Binder mutations at a helical surface of an IclR family regulator

The site on this bacterial IclR family transcriptional regulator posed a mixed chemical problem: a binder had to cover nonpolar side chains on neighbouring helices while accommodating the lysines and polar amides beside them. The starting design, an 82-residue minibinder, met this surface with two helices. All structures and binding outcomes described here were computed, not measured.

Target sequence: MTISTNASSSIKRALRVMKALKGHSLNGISNGELAKALNESPANITRALNTLVDEGMAQRLDSGRYAPGMMLLQIAQSFANEMASTQARIAEMNQRVLAGSRN

Starting binder sequence: SNAVLASMKRDKAAVRNSLERQVRRTERKIDELDGDEDEEEKERLENEADDIELEILWKEVVYLFAYDIKKEKFAAAEAAAQ

Backbone model:
Amino acid sequence: MTISTNASSSIKRALRVMKALKGHSLNGISNGELAKALNESPANITRALNTLVDEGMAQRLDSGRYAPGMMLLQIAQSFANEMASTQARIAEMNQRVLAGSRN
Amino acid sequence: SNAVLASMKRDKAAVRNSLERQVRRTERKIDELDGDEDEEEKERLENEADDIELEILWKEVVYLFAYDIKKEKFAAAEAAAQ
């Protein structure tokens, strides 16, 4: 059995925790619920959450539950805006092509 | 409108498929290596595959949250127009 590097495994775990925060912005999700959902030890989940909170990717709510962090939401908003802008330019280009085709 | 949401789904699928093909190509290169003579190259390729897998996970995180933001924004705009 080959043991994977600790850095890669920990990074993948943190990314999976971020995915699992989806939909929990208002009331959050507990470290115990995350550990169960991801089939990970509570200790591993808590370490990942501490790092994600430090980096702004998660936030700890007053209840002690966790929600998506402001930095994560800002990154996601920036990407969503880029996609909307690109789609608007494509739609305008298609409209010019169609108008030219009817002339 | 729903065109933005549809475009985001297509982009996600295209990017994921491209990255998965890269992983499969890298894995095939690993399988072609013989014995201990290629150990350094094998390790390099394994690290490359891991890096691509991390990129897939990160892009999925960004997509999942971005899609929900836009979906919620479009739902709110729809309700206000009625």

Each step mutated the parent, meaning the best binder up to that point, and was ranked against it. Residues belong to the binder unless identified as the target's.

Step 1 made V61W in helix 2, where valine lay against target M18 and K19. The mutation was predicted to hurt binding severely and was dropped. No reliable bound structure emerged, suggesting that the space around the valine could not take an indole ring.

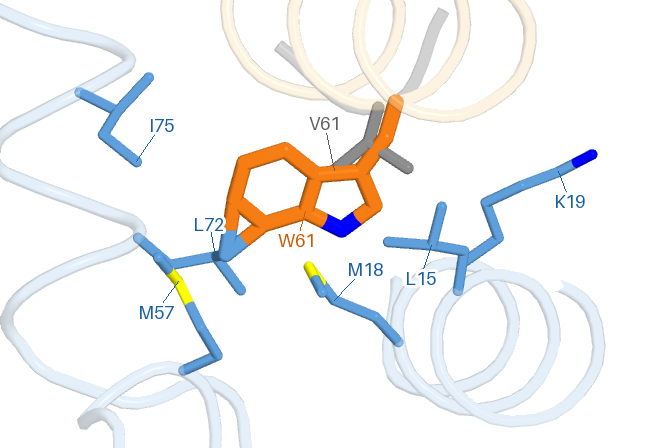
V61W near target L15, M18 and K19, with the old side chain gray, the new one orange and target residues blue. In every panel, a dashed line is a polar contact in that particular model; the text goes by what most predictions agree on, which may be fewer bonds.

Step 2 tried V61I at the same contact with target M18 and K19. This binder was expected to bind about as avidly as the parent, which was retained. Isoleucine kept both contacts and reached target L15, but W58 lost its contact with that leucine, so the extra carbon may simply have redistributed the packing.

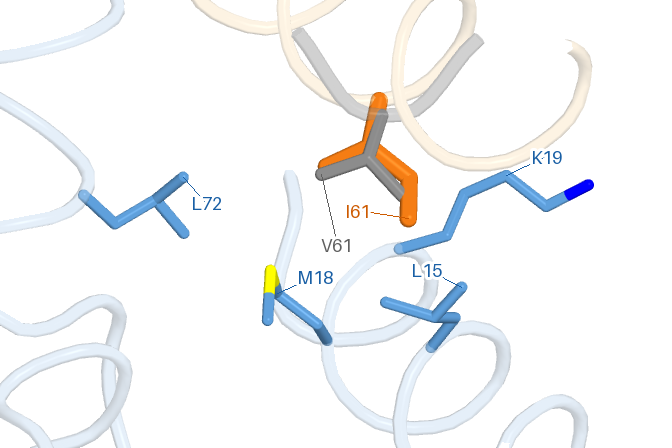
V61I beside target L15, M18, K19 and L72.

Step 3 combined A3L, E53L and F65M. A3 had grazed target Q87, E53 had formed a salt bridge with target K12, and F65 had nestled among target L21, K22, P68 and L72. The computed binding outlook was strongly negative, and the set was discarded. The binder could not be placed reliably, perhaps for lack of the charge pair, the aromatic ring or both.

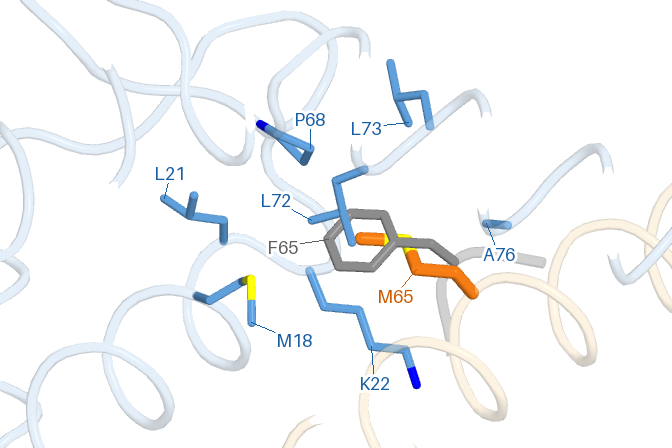
F65M among target L21, K22, P68 and L72.

Step 4 introduced A3H, V4F and A66M. A3 had sat near target Q87, V4 against target A84 and Q87, and A66 against target A76, F79 and A80. The variant was modelled as a far looser partner and was set aside. Its bound position was uncertain. Crowding at the closely surrounded A66 was plausible, although all three side chains had grown.

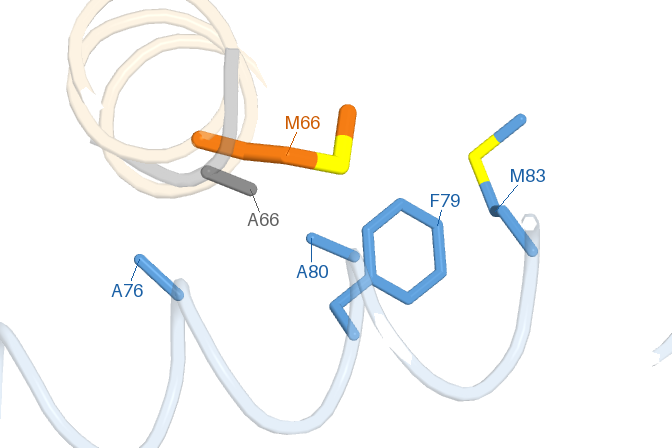
A66M facing target A76, F79, A80 and M83.

Step 5 made L54Q, A66T and K70Y. L54 had touched target I11 and K12, A66 had faced target A76, F79 and A80, and K70 had met target A80 and hydrogen-bonded to target N81. Taken as a whole, the variant was predicted to bind much less tightly and was not kept. With no dependable model of the complex, polar groups entering nonpolar contacts remained only a possible cause.

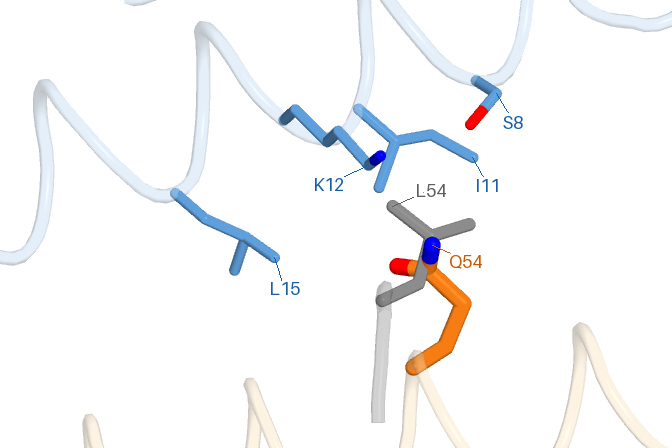
L54Q near target S8, I11, K12 and L15.

Step 6 made F65P, replacing the ring that contacted target L21, K22, P68 and L72. In the calculation, the complex formed far less readily, so the parent stood. No clear binding mode remained. Proline lacks both the aromatic surface and the backbone amide hydrogen used in a helix, and either deficit could have mattered.

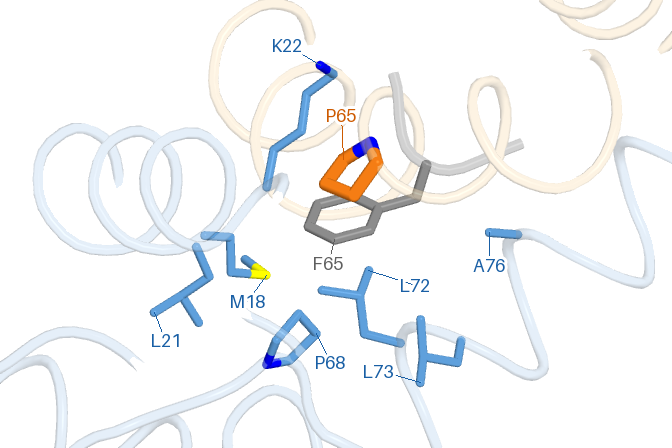
F65P overlaid on the parent's pose, near target L21, K22, P68 and L72.

Step 7 made S7F in helix 1, where serine had hydrogen-bonded to target Q87. The mutation was predicted to help binding greatly, and the variant became the parent. Phenylalanine spread across target M83, T86, Q87 and I90. Burying this largely nonpolar patch probably outweighed the loss of a hydrogen bond that water could replace.

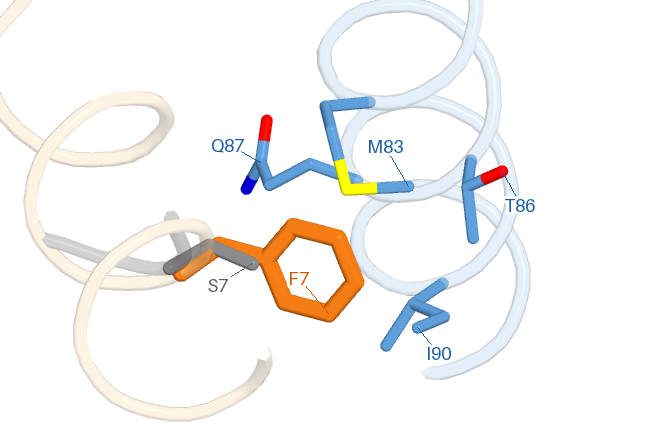
S7F beside target M83, T86, Q87 and I90.

Step 8 paired E46L with W58F. E46 had made no lasting contact, whereas W58 had rested on target L15, M18 and I75. This binder was expected to bind far less avidly and was dropped. L46 only brushed target M1, F58 fell short of target I75, and F65 lost contact with target M18. The smaller ring may have underfilled a hydrophobic hollow, though it was not tested separately.

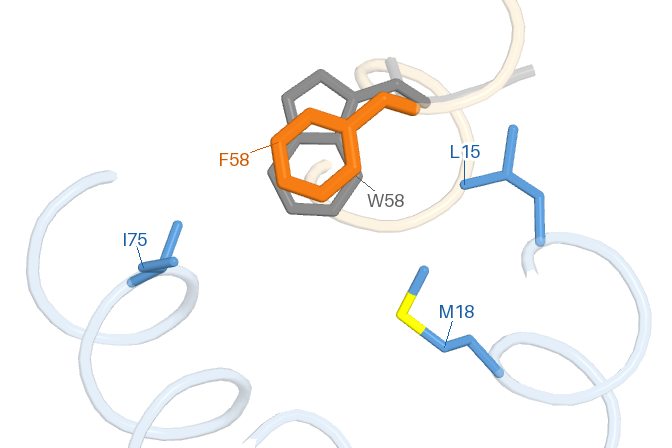
W58F facing target L15, M18 and I75.

Step 9 paired L54I with L64D. L54 had contacted target I11 and K12, and L64 had lain along target K19 and K22. The predicted outlook was positive, and both mutations were carried forward. I54 added target L15 to its contacts, while D64 kept only target K22. Either a better fit of the branched side chain or a negative charge near the lysines could have accounted for the gain.

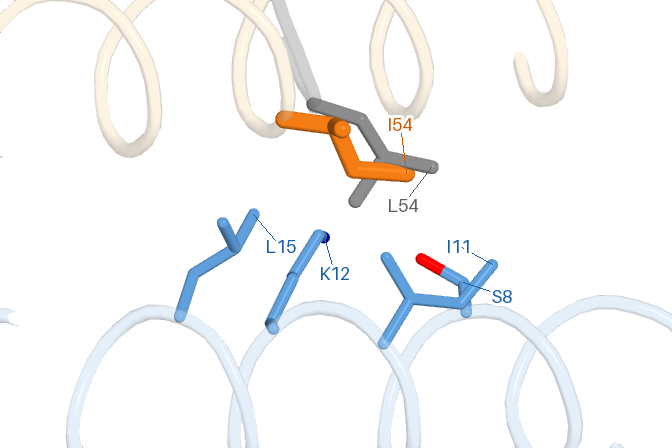
L54I near target S8, I11, K12 and L15.

Step 10 combined M8L, V61Y and Y63M. M8 had touched target M83, V61 target M18 and K19, and Y63 target F79. The result was a much looser partner in the model and was rejected. It had no well-defined placement. As with tryptophan, a large ring at position 61 may have been the obstacle.

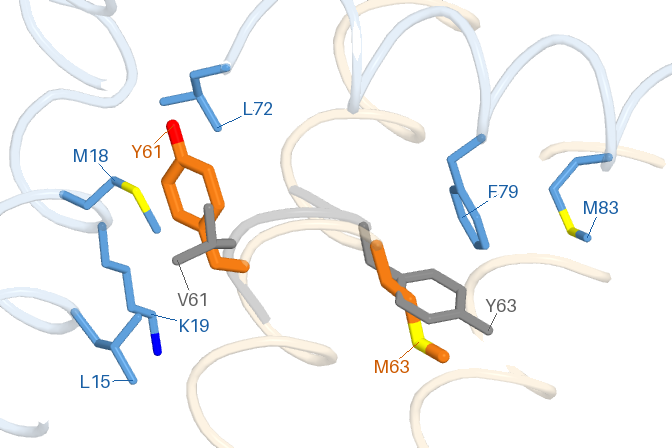
V61Y and Y63M with target M18, K19, F79 and M83.

Step 11 made N47L and F65V. N47 had lacked a steady partner, while F65 had contacted target L21, K22, P68, L72 and L73. Together the mutations were predicted to give less tight binding, and neither was kept. L47 reached target S4, but V65 met only target A76. Valine was probably too short to fill the space that the ring had occupied.

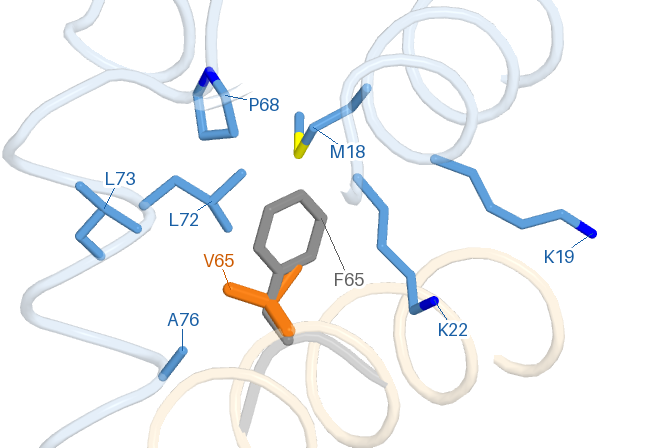
F65V among target K22, P68, L72, L73 and A76.

Step 12 introduced L57E and V61Q. L57 had covered target K12, L15 and R16, next to the V61 contact with target M18 and K19. The complex was computed to form much less readily, leaving the parent in place. No trustworthy arrangement was found. The cost of burying polar groups may have exceeded any attraction between glutamate and the basic residues.

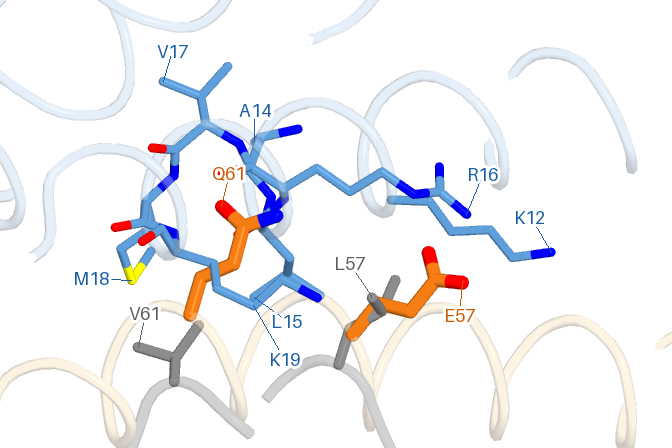
L57E and V61Q overlaid on the parent's pose, near target K12, L15, R16, M18 and K19.

Step 13 made V4T, D11S and T26V in helix 1. V4 had touched target A84, D11 had skimmed target M83, and T26 had made no regular contact. Predicted binding hardly changed, and the parent was retained. The new residues reproduced the same sparse contacts, consistent with peripheral positions that tolerate modest substitutions.

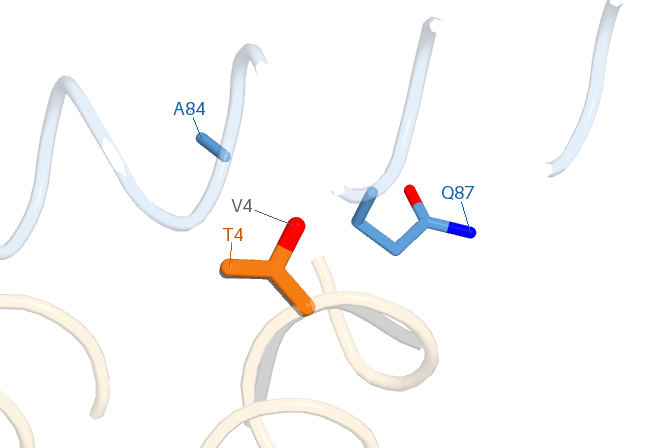
V4T beside target A84 and Q87.

Step 14 combined E53W, I69P and K70L. E53 had been salt-bridged to target K12, I69 had rested on target A76 and Q77, and K70 on target A80. This binder was expected to bind less avidly and was discarded. W53 and P69 made only glancing contacts, while L70 met target A80 and A84. The missing salt bridge and a proline within the helix were both plausible costs.

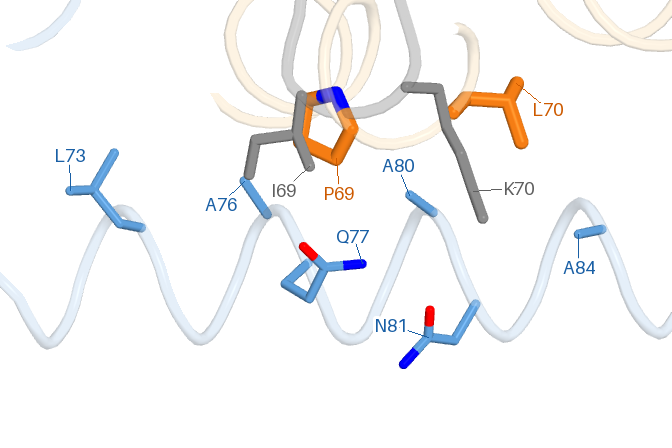
K70L and I69P near target A76, Q77, A80 and A84.

Step 15 made M8T, W58R and Y63W. M8 had contacted target M83, W58 target L15, M18 and I75, and Y63 target F79. The modelled outlook was sharply negative, and the set was dropped. No convincing complex resulted. Placing a charged arginine in the hydrophobic hollow was a likely cause, though the other mutations may have contributed.

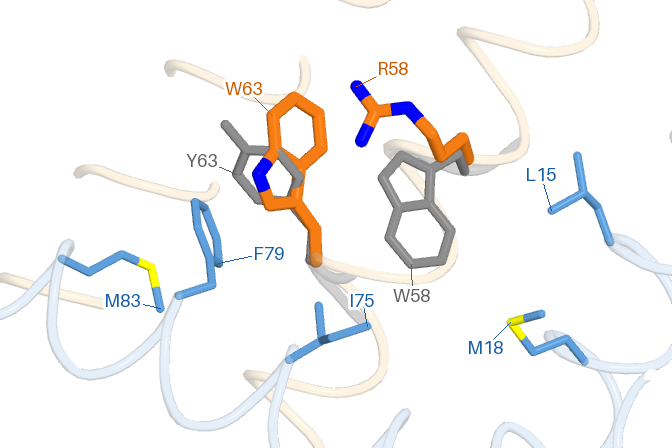
W58R and Y63W with target L15, M18, I75, F79 and M83.

Step 16 paired E60Q with K70Y. E60 had formed a salt bridge with target K19, and K70 had leaned on target A80. The variant was predicted to be an essentially unchanged partner and was not adopted. Q60 hydrogen-bonded to target K19 and lay against it, perhaps substituting for the charge pair, while Y70 only grazed target A80 and A84.

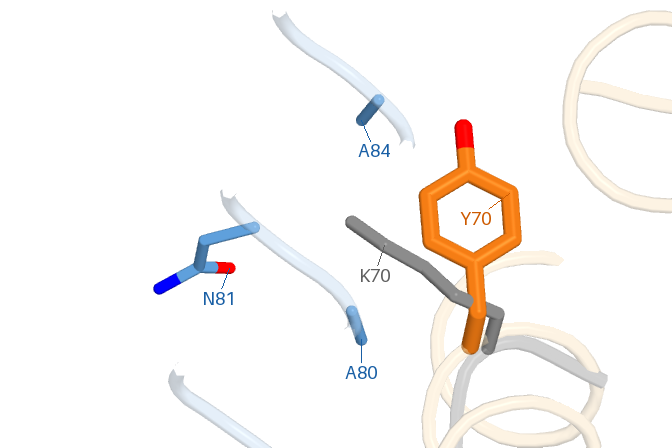
K70Y near target A80, N81 and A84.

Step 17 introduced A49I, K73E and F74Y at helix 2 positions without persistent target contacts. Taken as a whole, the variant was predicted to bind more tightly, and it became the parent. I49 still had no steady contact, E73 brushed target Q77, and Y74 brushed target A84. Elsewhere K70 regained a hydrogen bond to target N81, but these small shifts did not clearly explain the gain.

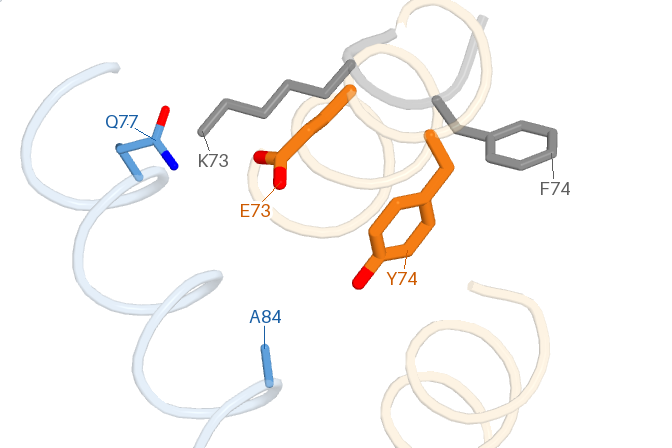
K73E and F74Y with target Q77 and A84.

Step 18 made V4M, L57W and D64W. V4 had met target A84 and Q87, L57 target K12 and L15, and D64 target K22. The modelled complex formed far less readily, and the parent stood. Yet each new residue reached further: M4 to target M83, W57 to target R16, and W64 to target K19, including a hydrogen bond to its backbone. F7 lost target T86 and V61 lost target K19, so the added bulk may have disturbed existing packing.

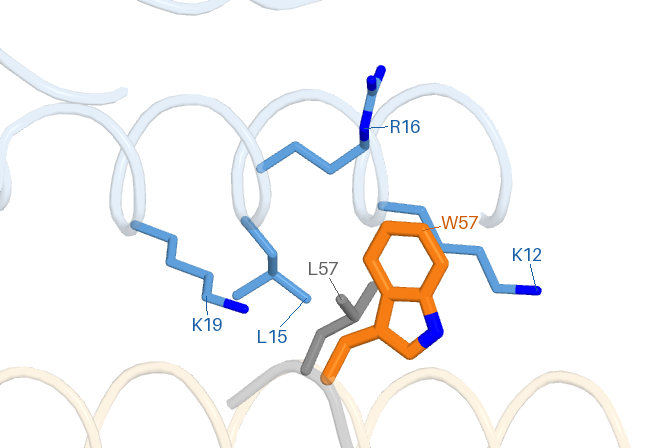
L57W beside target K12, L15, R16 and K19.

Step 19 combined E60Q, V61E and D68L. E60 and D68 had formed salt bridges with target K19 and K22, respectively, and V61 had abutted target M18 and K19. The set was predicted to hurt binding severely and was rejected. The bound geometry was unresolved. Since E60Q had been tolerated alongside K70Y, a buried charge at position 61 or the loss of the D68 salt bridge seemed the likelier cause.

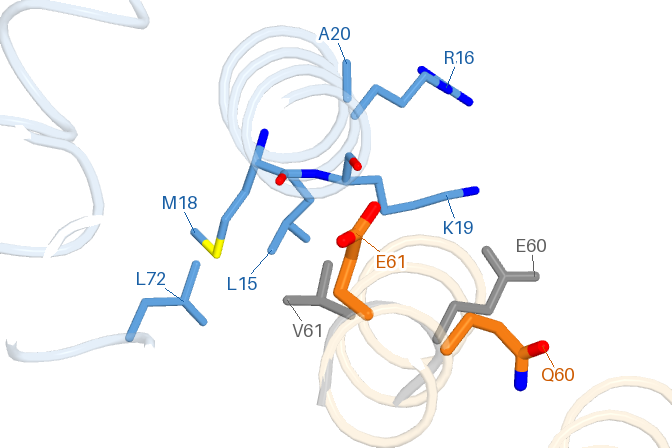
V61E and E60Q overlaid on the parent's pose, near target L15, M18 and K19.

The best design overall came from step 17 and carried S7F, A49I, L54I, L64D, K73E and F74Y. Its interface was modelled with confidence, and its predicted binding ranked far above that of the start.

Final binder sequence: SNAVLAFMKRDKAAVRNSLERQVRRTERKIDELDGDEDEEEKERLENEIDDIEIEILWKEVVYDFAYDIKKEEYAAAEAAAQ

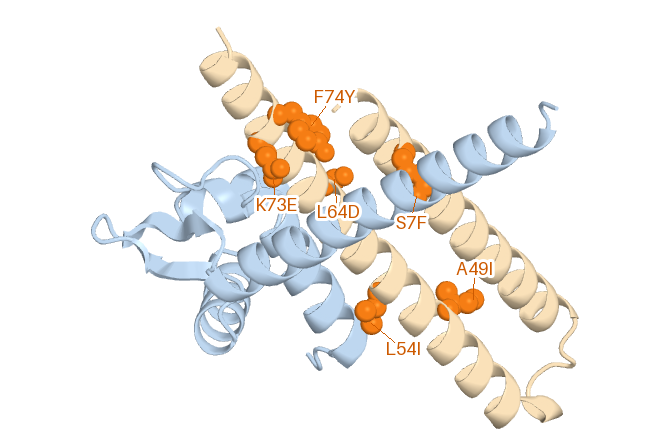
The final complex, with the target pale blue, the binder pale orange and side chains that differ from the start as orange spheres.

For this target, the predictions favored closely fitted nonpolar side chains bordered by acidic ones. The clearest preference was for phenylalanine over serine at position 7, covering target M83, T86, Q87 and I90. On helix 2 they favored a compact aliphatic residue, valine or isoleucine, at 61 and phenylalanine at 65 against target P68 and L72. Evidence from combined mutations also supported tryptophan at 58, isoleucine at 54, leucine at 57 and a small alanine at 66. Along the border, D50, E53, E60, D64 and D68 faced target K12, K19 and K22, although glutamine appeared acceptable at 60. The predictions argued against large rings at 61, smaller side chains at 58 or 65, polar or charged groups in the nonpolar contacts, proline in helix 2, and bulk that adds contacts at the expense of the existing fit.